User: The target is holo-[acyl-carrier-protein] synthase from bacteria, and the binder is a nanobody.
Target sequence: MIVGIGIDIVNIKRFRKKIDENPSLLKRVLTQKEIEIFKEFHDPVPHYAGRFALKEAIIKAAKERLNIKGFKDIEILKESDGSPILVKPTNCKLHISLSHEDDFVVAVAVLEE
Starting binder sequence: QVQLAETGGGLVQPGGARTLSCAASESISSLYIMGWYRQAPGKPRELVAEIIRSGFKTYGDSLKGRFTISRDNAANTVNLQMNNLAPEDTALYYCNALRYENGISRLYWGQGTQVTVSS

Here is the predicted structure of the unmutated complex.
């Protein structure tokens, strides 16, 4: 049974500007592993924006159900094909997806019970 | 359920080396993360090392350079090579694994294997 849905959209150019102006922002939102798995990419910023959008969507879908206190309580790594893998929180059924178009990334999260 | 079994613990002299192995009840290729944690008496459990399916490795901050995690697909184990051991490395070492399936991440723990570094 679906108990929550969340969607978020992030402007990648605006996100890049915020990170450039305040580099510590990235470490407040992303885990060290999330930063490191994209660090060797030519341009990791769209992927970081995608993770931020996913975390926003997850928070909207979960609300108070998963005891999420901050962005770093959520960790999203990746499979070899690039698909996102939610590794925290555990023991919940969260379906996540994202898509890019132009300067935007859209993320969706569906919480089942 | 995924069952994990640690081996390789025991008594070791300071400066010595030891390899821990973690065997899984299913193929380790089906587990997204496998890792090692440790807990000394009166201290919280801390990350030692972990490896994700792609081969990406993460180490605890104080353990860089001395410990190496690896997969052995032939033996179906995840191994922790520990070098230059010191008394502060004395702890119960746990294997863990994260399985991801149908939007569910589940975390499994082994029973632990004791490593004791004595003078």
């Amino acid at each position: 049974m679906i108990v929550g849905i969340g969607i978020d959209i992030v402007n990648i150019k605006r996100f890049r500007k915020k990170i450039d102006e305040n580099p510590s922002l990235l470490k407040r939102v992303l885990t060290q592993k999330e930063i490191e798995i994209f660090k060797e990419f030519h341009d990791p910023v769209p992927h970081y924006a995608g993770r931020f959008a996913l975390k926003e969507a997850i928070i909207k879908a979960a609300k108070e159900r998963l005891n999420i206190k901050g962005f770093k309580d959520i960790e999203i790594l990746k499979e070899s094909d690039g698909s996102p893998i939610l590794v925290k929180p555990t023991n919940c059924k969260l379906h996540i997806s994202l898509s890019h178009e132009d300067d935007f990334v859209v993320a969706v999260a569906v919480l089942e019970e | 359920q995924v069952q994990l079994a640690e081996t390789g613990g025991g008594l070791v002299q300071p400066g010595g080396a030891r390899t821990l192995s973690c065997a899984a009840s299913e193929s380790i290729s089906s587990l997204y993360i496998m890792g090692w944690y440790r807990q000394a008496p009166g201290k919280p459990r801390e990350l030692v090392a972990e490896i994700i399916r792609s081969g990406f490795k993460t180490y605890g901050d104080s353990l860089k350079g001395r410990f190496t995690i690896s997969r052995d697909n032939a033996a179906n184990t995840v191994n922790l090579q520990m070098n230059n051991l010191a008394p502060e490395d004395t702890a119960l070492y746990y294997c863990n694994a994260l399985r991801y399936e149908n939007g569910i991440s589940r975390l499994y723990w082994g029973q632990g294997t004791q490593v004791t570094v004595s003078s």
Nothing here was measured in a lab: the structures are modelled, and each effect is called from a structure prediction model's own score for the interface.

User: Take the starting design as the template. Can I33E together with Y100H be regarded as beneficial for predicted engagement of the target?

Expert: Yes, the pair is predicted to be beneficial, and this candidate becomes the template. Counting sequentially along the binder, position 33 is in CDR1 and position 100 in CDR3. Ile33 rests against the target's Val87, whereas Glu33 forms a salt bridge with the target's Lys33. Tyr100 touches Ile85 and Leu86; His100 keeps only Ile85. Nearby, the binder's Arg106 gains a hydrogen bond to Asn91, while Ser105 loses its contact with Thr90. The new charge pairing may account for the gain, but the two swaps are not separated.

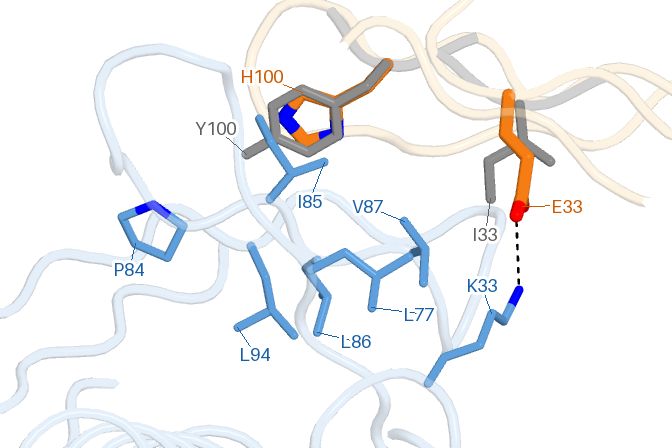
I33E and Y100H in close-up, with the old side chains gray, the new ones orange and target residues, including Lys33, Ile85, Leu86 and Val87, in blue. Each close-up shows one of several predicted models, with close polar atoms joined by dashes; some don't hold up in repeat predictions, and the text doesn't count them.

User: How would you describe the impact of E33F plus N102I on predicted binding?

Expert: Negative, most likely, so the template stays as it is. Phe33 returns to Val87 and gives up the salt bridge with Lys33. In CDR3, Asn102 makes only slight contact with Lys93 and His95, and Ile102 keeps just a trace of the latter. The binder's Arg53 also loses some of its contact with Glu79, though Ile104 gains Asn91. A likely reason is that an uncharged ring cannot pair with the lysine, but N102I may contribute too.

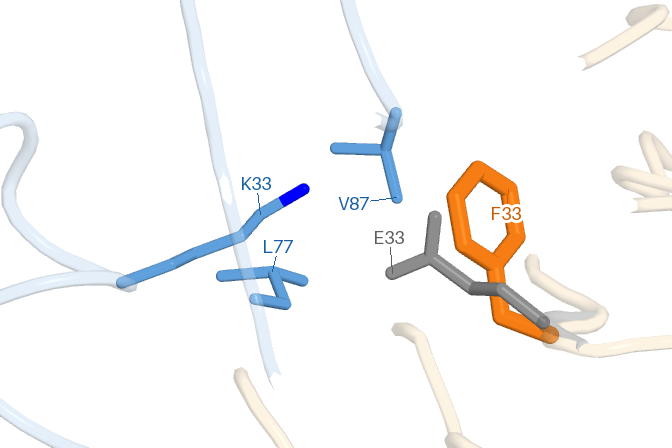
E33F in close-up, with the target's Lys33, Leu77 and Val87.

User: Should I expect Y32F, combined with I104V, to boost predicted binding?

Expert: Yes, a boost is likely, and the template now carries Phe32 and Val104. Tyr32, in CDR1, lies across Leu77, Lys78, Glu79, Ile85 and Val87, and its side chain hydrogen-bonds to the backbone of Lys78. Phe32 keeps all five contacts without that bond. Val104, in CDR3, still touches Lys93, as Ile104 did. The binder's Ser54 gains a contact with Ser80, while Arg53 again loses some contact with Glu79. The contacts don't show which swap helps.

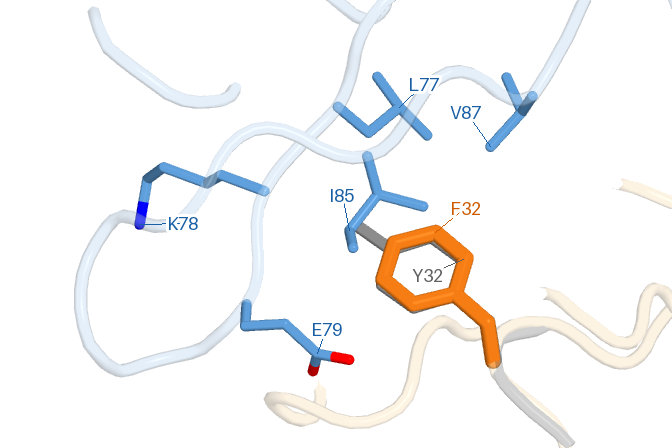
Y32F in close-up, with the target's Leu77, Lys78, Glu79, Ile85 and Val87.

User: Would one anticipate the I52L candidate to bind the target less well than the template?

Expert: No, comparable binding is predicted, and the template is unchanged. Ile52, in CDR2, only grazes Leu77 and Lys78. Leu52 makes a firmer contact with Leu77, but the binder's Thr58 loses its contact with Lys33. The two side chains are similar in size and equally greasy, which probably explains the small effect.

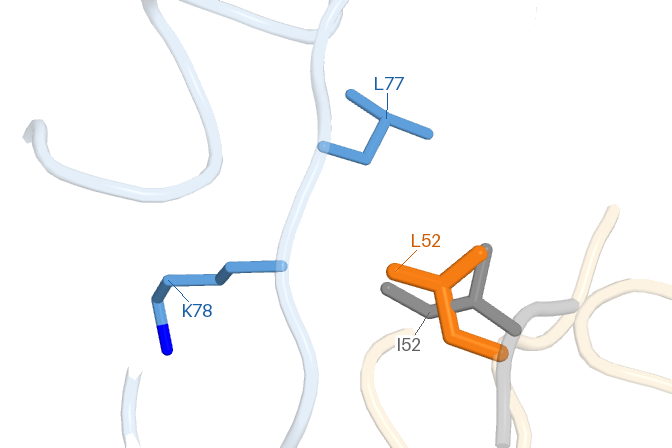
I52L in close-up, with the target's Leu77 and Lys78.

User: Can G103T be regarded as beneficial for predicted engagement of the target?

Expert: No, it is predicted to be detrimental, and the template stays. Gly103, in CDR3, joins the target's Leu94 through a hydrogen bond between the two backbones. Thr103 loses that bond and touches His95 instead. Val104 picks up Asn91, while Ser54 loses Ser80. Glycine has no side chain, so the added bulk may be what disturbs the close backbone pairing.

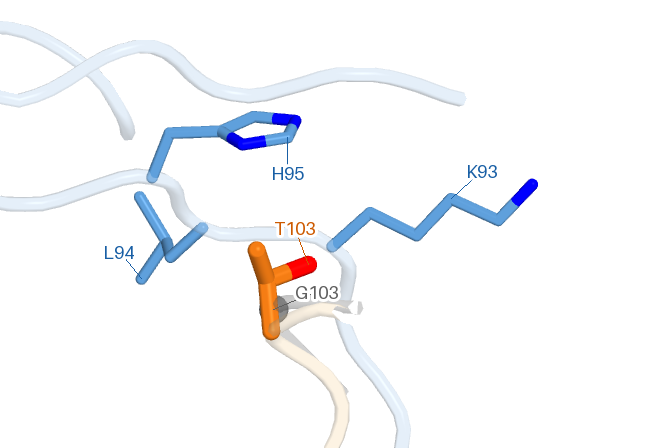
G103T in close-up, with the target's Lys93, Leu94 and His95.

User: How would you describe the impact of R53K with F56Y on predicted binding?

Expert: Strongly negative, most likely, so neither swap is kept. Both positions are in CDR2. Lys53 preserves the salt bridge that Arg53 makes with Glu79. Phe56 sits against Glu36 and Ile37; Tyr56 keeps Glu36, loses Ile37 and touches Lys33. Elsewhere, Phe32 loses Lys78 and Glu79, and Ser54 loses Ser80, though Ile52 gains Leu77. The more polar tyrosine may suit the spot by Ile37 less well, but the drop can't be assigned to either swap.

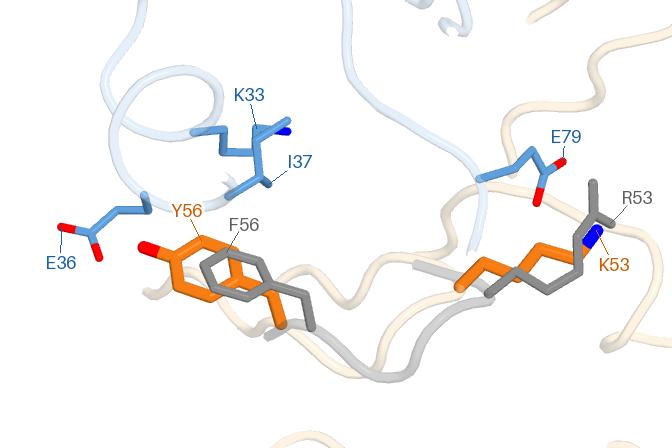
F56Y and R53K in close-up, with the target's Lys33, Glu36, Ile37 and Glu79.

User: Should I expect R53E to boost predicted binding?

Expert: No, expect a steep decline; the template keeps Arg53. Arginine there forms a salt bridge with Glu79. Glu53 places a negative charge close to that same glutamate, and its side chain's hydrogen bond to the backbone of Ser80 doesn't make up for it. Repulsion between like charges is the probable reason, and here a single swap carries the whole effect.

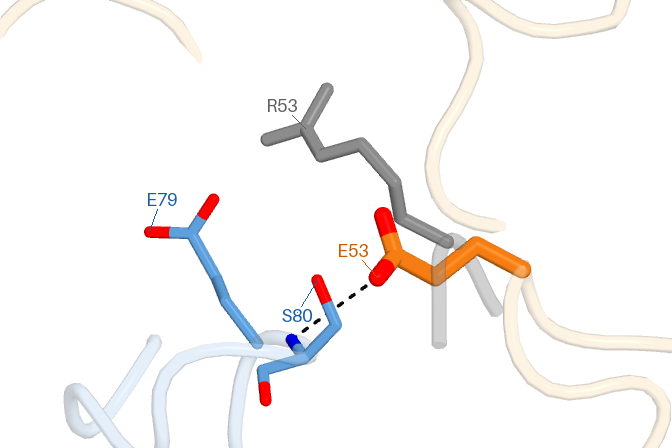
R53E in close-up, with the target's Glu79 and Ser80.

User: Would one anticipate the E50N candidate to bind the target less well than the template?

Expert: No; better binding is predicted, and Asn50 joins the template. Glu50, in CDR2, has a salt bridge with the target's Lys33. Asn50 exchanges it for a hydrogen bond and direct contact with the same lysine. The binder's Tyr37 also gains a hydrogen bond to Lys33, and Thr58 reaches Gln32. One cost is that the binder's Glu33 now lies near Glu75, a like charge. Since Glu33 already pairs with Lys33, a second acid may be unnecessary there.

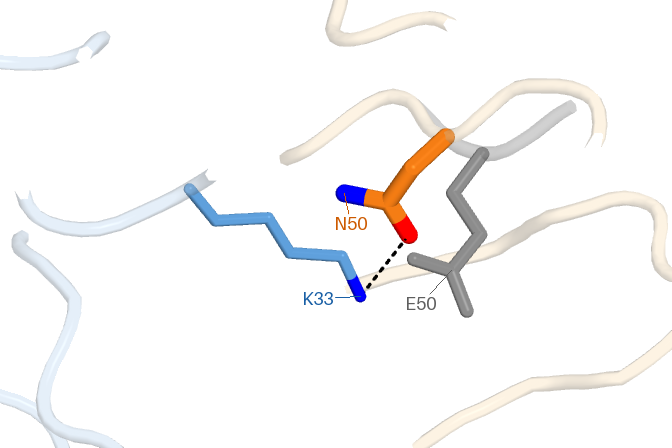
E50N in close-up, with the target's Lys33.

User: Can R53L and L107V, made together, be regarded as beneficial for predicted engagement of the target?

Expert: No, they are predicted to be severely detrimental, and the template stands. Leu53 has no steady contact with the target, so the salt bridge to Glu79 disappears. In CDR3, Val107 makes the same slight contact with Thr90 as Leu107. Tyr37 and Asn50 lose their hydrogen bonds to Lys33, and Thr58 loses Gln32. Leucine's lack of charge is a plausible cause, although L107V is not ruled out.

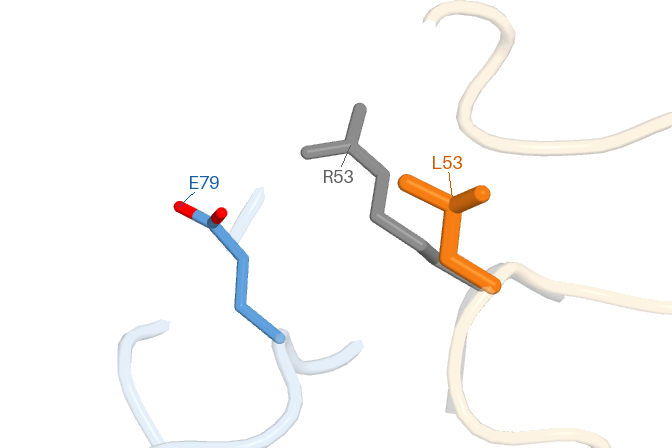
R53L in close-up, with the target's Glu79.

User: How would you describe the impact of S54R on predicted binding?

Expert: Strongly negative, most likely, and the template stays. Ser54, in CDR2, is a small residue resting against the target's Ser80. Arg54 still touches Ser80, but Asn50 loses its hydrogen bond to Lys33. A long, charged side chain may simply be too much for this spot, though the contacts alone don't explain so large a fall.

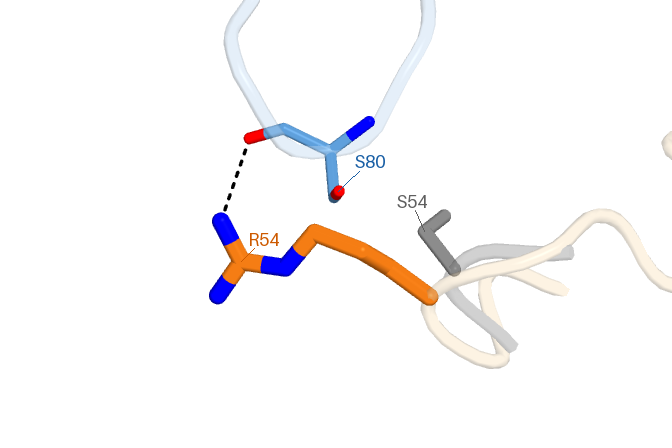
S54R in close-up, with the target's Ser80.

User: Should I expect F32Y to boost predicted binding?

Expert: No, expect no real change, and the template keeps Phe32. Tyr32 touches the same five residues, Leu77, Lys78, Glu79, Ile85 and Val87, and its side chain regains the hydrogen bond to the backbone of Lys78. Ser54 loses its contact with Ser80. The aromatic ring common to both residues probably matters more than the hydroxyl.

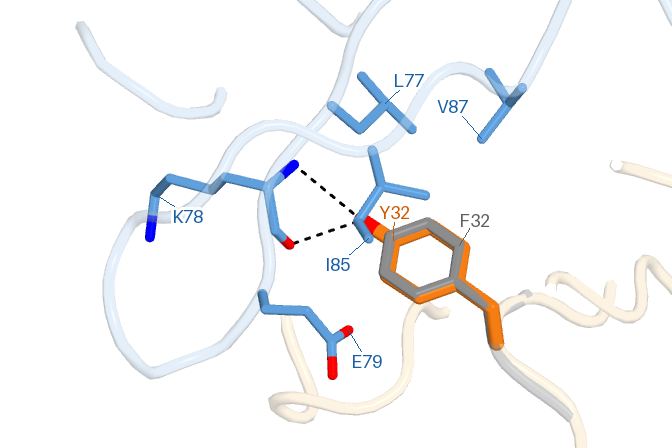
F32Y in close-up, with the target's Leu77, Lys78, Glu79, Ile85 and Val87.

User: Would one anticipate the S105D candidate to bind the target less well than the template?

Expert: Yes, much weaker binding is predicted, and the template is kept. Ser105, in CDR3, hydrogen-bonds through its side chain to the backbone of Leu86, touches Val87 and pairs backbone to backbone with Asn91. With Asp105, the model can't settle on a reliable placement, so there are no new contacts to interpret. The added bulk and negative charge may not be tolerated in so closely engaged a position.

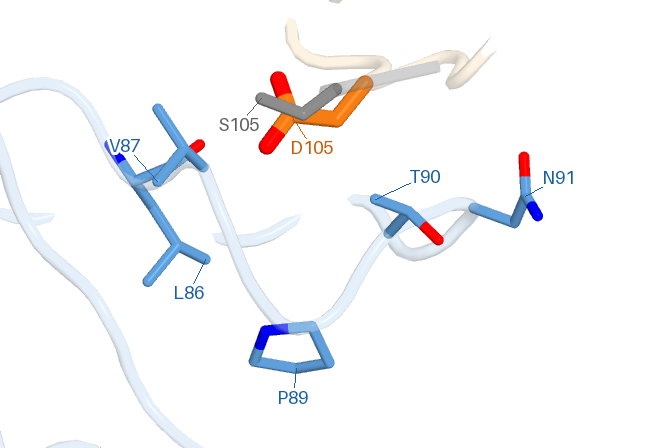
S105D, laid onto the earlier design's pose, with the target's Leu86, Val87, Pro89, Thr90 and Asn91.

User: Can R53G with S105I be regarded as beneficial for predicted engagement of the target?

Expert: No, the pair is predicted to be severely detrimental, and the template stays. The binder is modelled in a different pose. Gly53 pairs backbone to backbone with Lys69, and Ile105 lies against Leu25, Phe52 and Phe71. Gone are Arg53's salt bridge with Glu79 and Ser105's links to Leu86, Val87 and Asn91. Greasy Ile105 may favor that other, greasier patch, but the swaps can't be told apart.

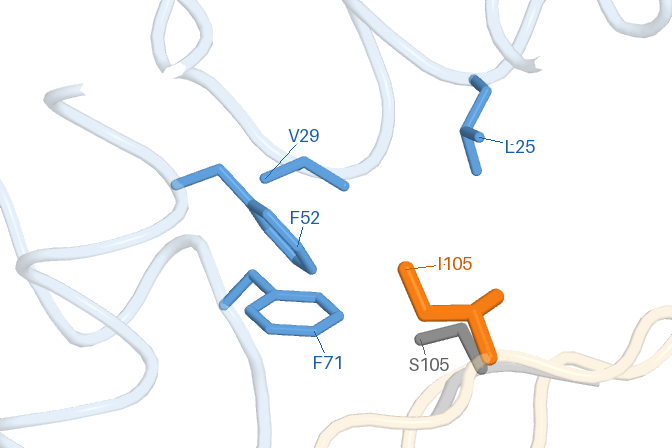
S105I, with the old binder laid onto the new pose and the target's Leu25, Val29, Phe52 and Phe71.

User: How would you describe the impact of V104I plus L107F on predicted binding?

Expert: Negative, most likely, so the template holds. Ile104 touches Lys93 just as Val104 does, and Phe107 makes a firmer contact with Thr90 than Leu107. Nothing in these contacts explains the decline, and either swap could be responsible.

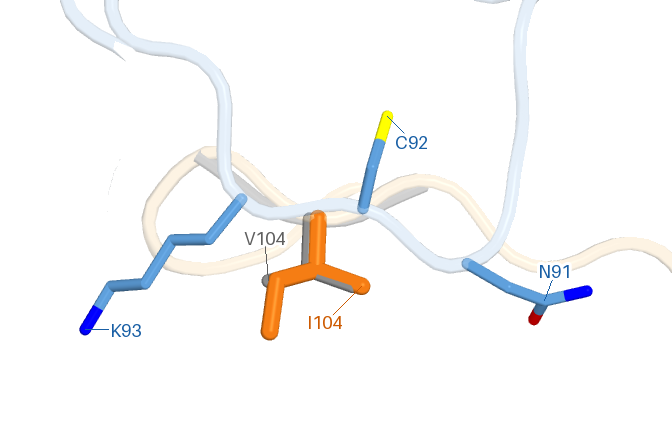
V104I, from the pair with L107F, in close-up with the target's Asn91, Cys92 and Lys93.

User: Should I expect S54A together with F56I to boost predicted binding?

Expert: No, expect no real change; the template is left alone. Ala54 still touches Ser80. Ile56 keeps Ile37 but loses Glu36, which Thr58 now contacts instead. Asn50 loses its hydrogen bond to Lys33. Ala54 is small like serine and Ile56 is greasy like phenylalanine, which may be why the pair is tolerated.

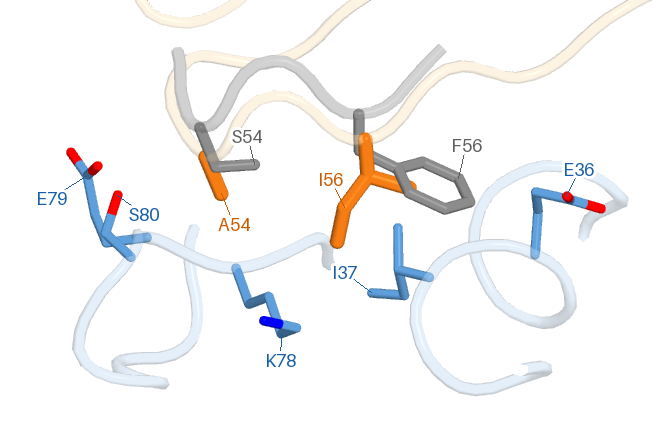
F56I and S54A in close-up, with the target's Glu36, Ile37, Lys78, Glu79 and Ser80.

User: Would one anticipate the candidate with I52K and S54Y to bind the target less well than the template?

Expert: Yes, far weaker binding is predicted, and the template remains. Ile52 sits lightly by Leu77 and Lys78, and Ser54 against Ser80. With Lys52 and Tyr54, the model offers no trustworthy placement. A positive charge near Lys78 and a bulky ring near Ser80 are both plausible problems, but their shares are unknown.

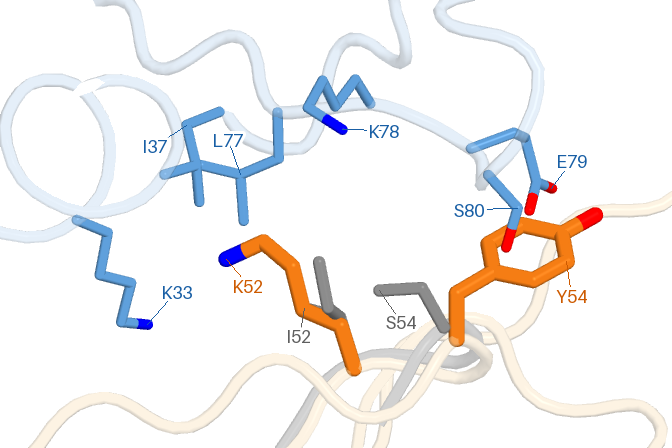
S54Y and I52K, laid onto the earlier design's pose, with the target's Lys33, Ile37, Leu77, Lys78, Glu79 and Ser80.

User: Can R53N with V104I be regarded as beneficial for predicted engagement of the target?

Expert: No, the combination is predicted to be detrimental, and the template stays. Asn53 replaces the salt bridge to Glu79 with a hydrogen bond. Ile104 keeps Lys93 and adds Asn91. Losing the positive charge opposite Glu79 is a likely factor, but V104I may share the blame.

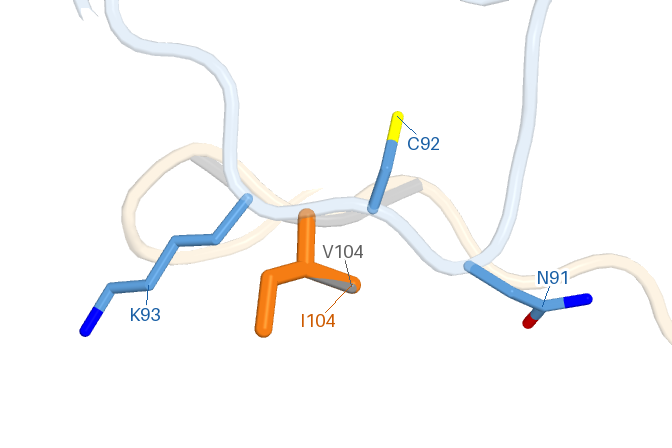
V104I, from the pair with R53N, in close-up with the target's Asn91, Cys92 and Lys93.

User: How would you describe the impact of H100W plus N102A on predicted binding?

Expert: Strongly negative, most likely, so His100 and Asn102 stay. Trp100 touches Leu86 as well as the Ile85 that His100 contacts. Ala102 keeps a slight contact with His95 but loses the one with Lys93. The added contact makes the fall surprising, and the modelled interface doesn't explain it.

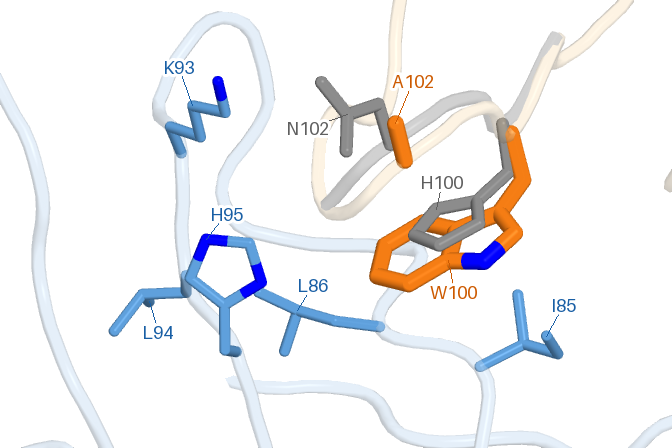
H100W and N102A in close-up, with the target's Ile85, Leu86, Lys93, Leu94 and His95.

User: Which candidate is the overall best, and how does it compare with the start?

Expert: It is the template formed when E50N was added. It carries Y32F, I33E, E50N, Y100H and I104V, and is predicted to bind far better than the starting design.
Final binder sequence: QVQLAETGGGLVQPGGARTLSCAASESISSLFEMGWYRQAPGKPRELVANIIRSGFKTYGDSLKGRFTISRDNAANTVNLQMNNLAPEDTALYYCNALRHENGVSRLYWGQGTQVTVSS

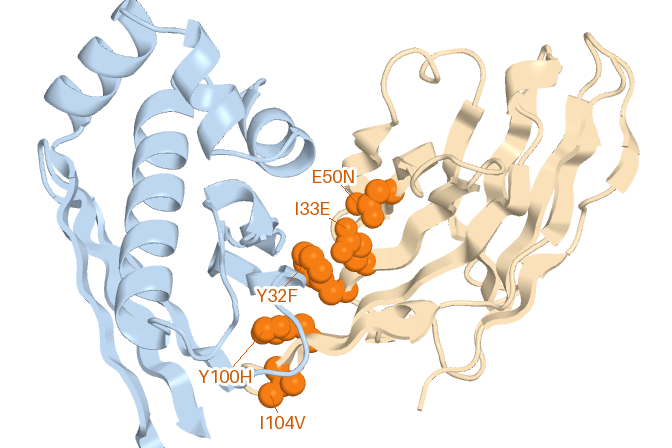
The whole final complex, with the target pale blue, the binder pale orange and the side chains that differ from the start shown as orange spheres.

User: What does this target want from a binder?

Expert: The predictions favor matching its charges and keeping CDR3 closely paired with its edge.

Opposite Glu79, position 53 wants arginine. Glutamate alone is predicted to be very harmful; lysine, leucine, glycine and asparagine also came with declines, but always beside another swap. Around Lys33, the predictions favor Glu33 with Asn50. The case for Asn50 is isolated, while that for Glu33 rests on paired swaps.

Position 32 wants an aromatic ring over Leu77, Ile85 and Val87, and phenylalanine and tyrosine do about equally well. Position 52 accepts isoleucine or leucine. Position 54 should stay small: arginine is predicted to be very harmful, while alanine is tolerated alongside F56I. Position 56, by Ile37, seems to suit a greasy side chain.

In CDR3, keep Gly103 for its backbone bond to Leu94 and Ser105 for its links to Leu86, Val87 and Asn91. Val104 and His100 look preferable to isoleucine and tryptophan, though those comparisons all involve paired swaps. Above all, avoid a negative charge facing Glu79, bulk at 54 or 103, and aspartate at 105.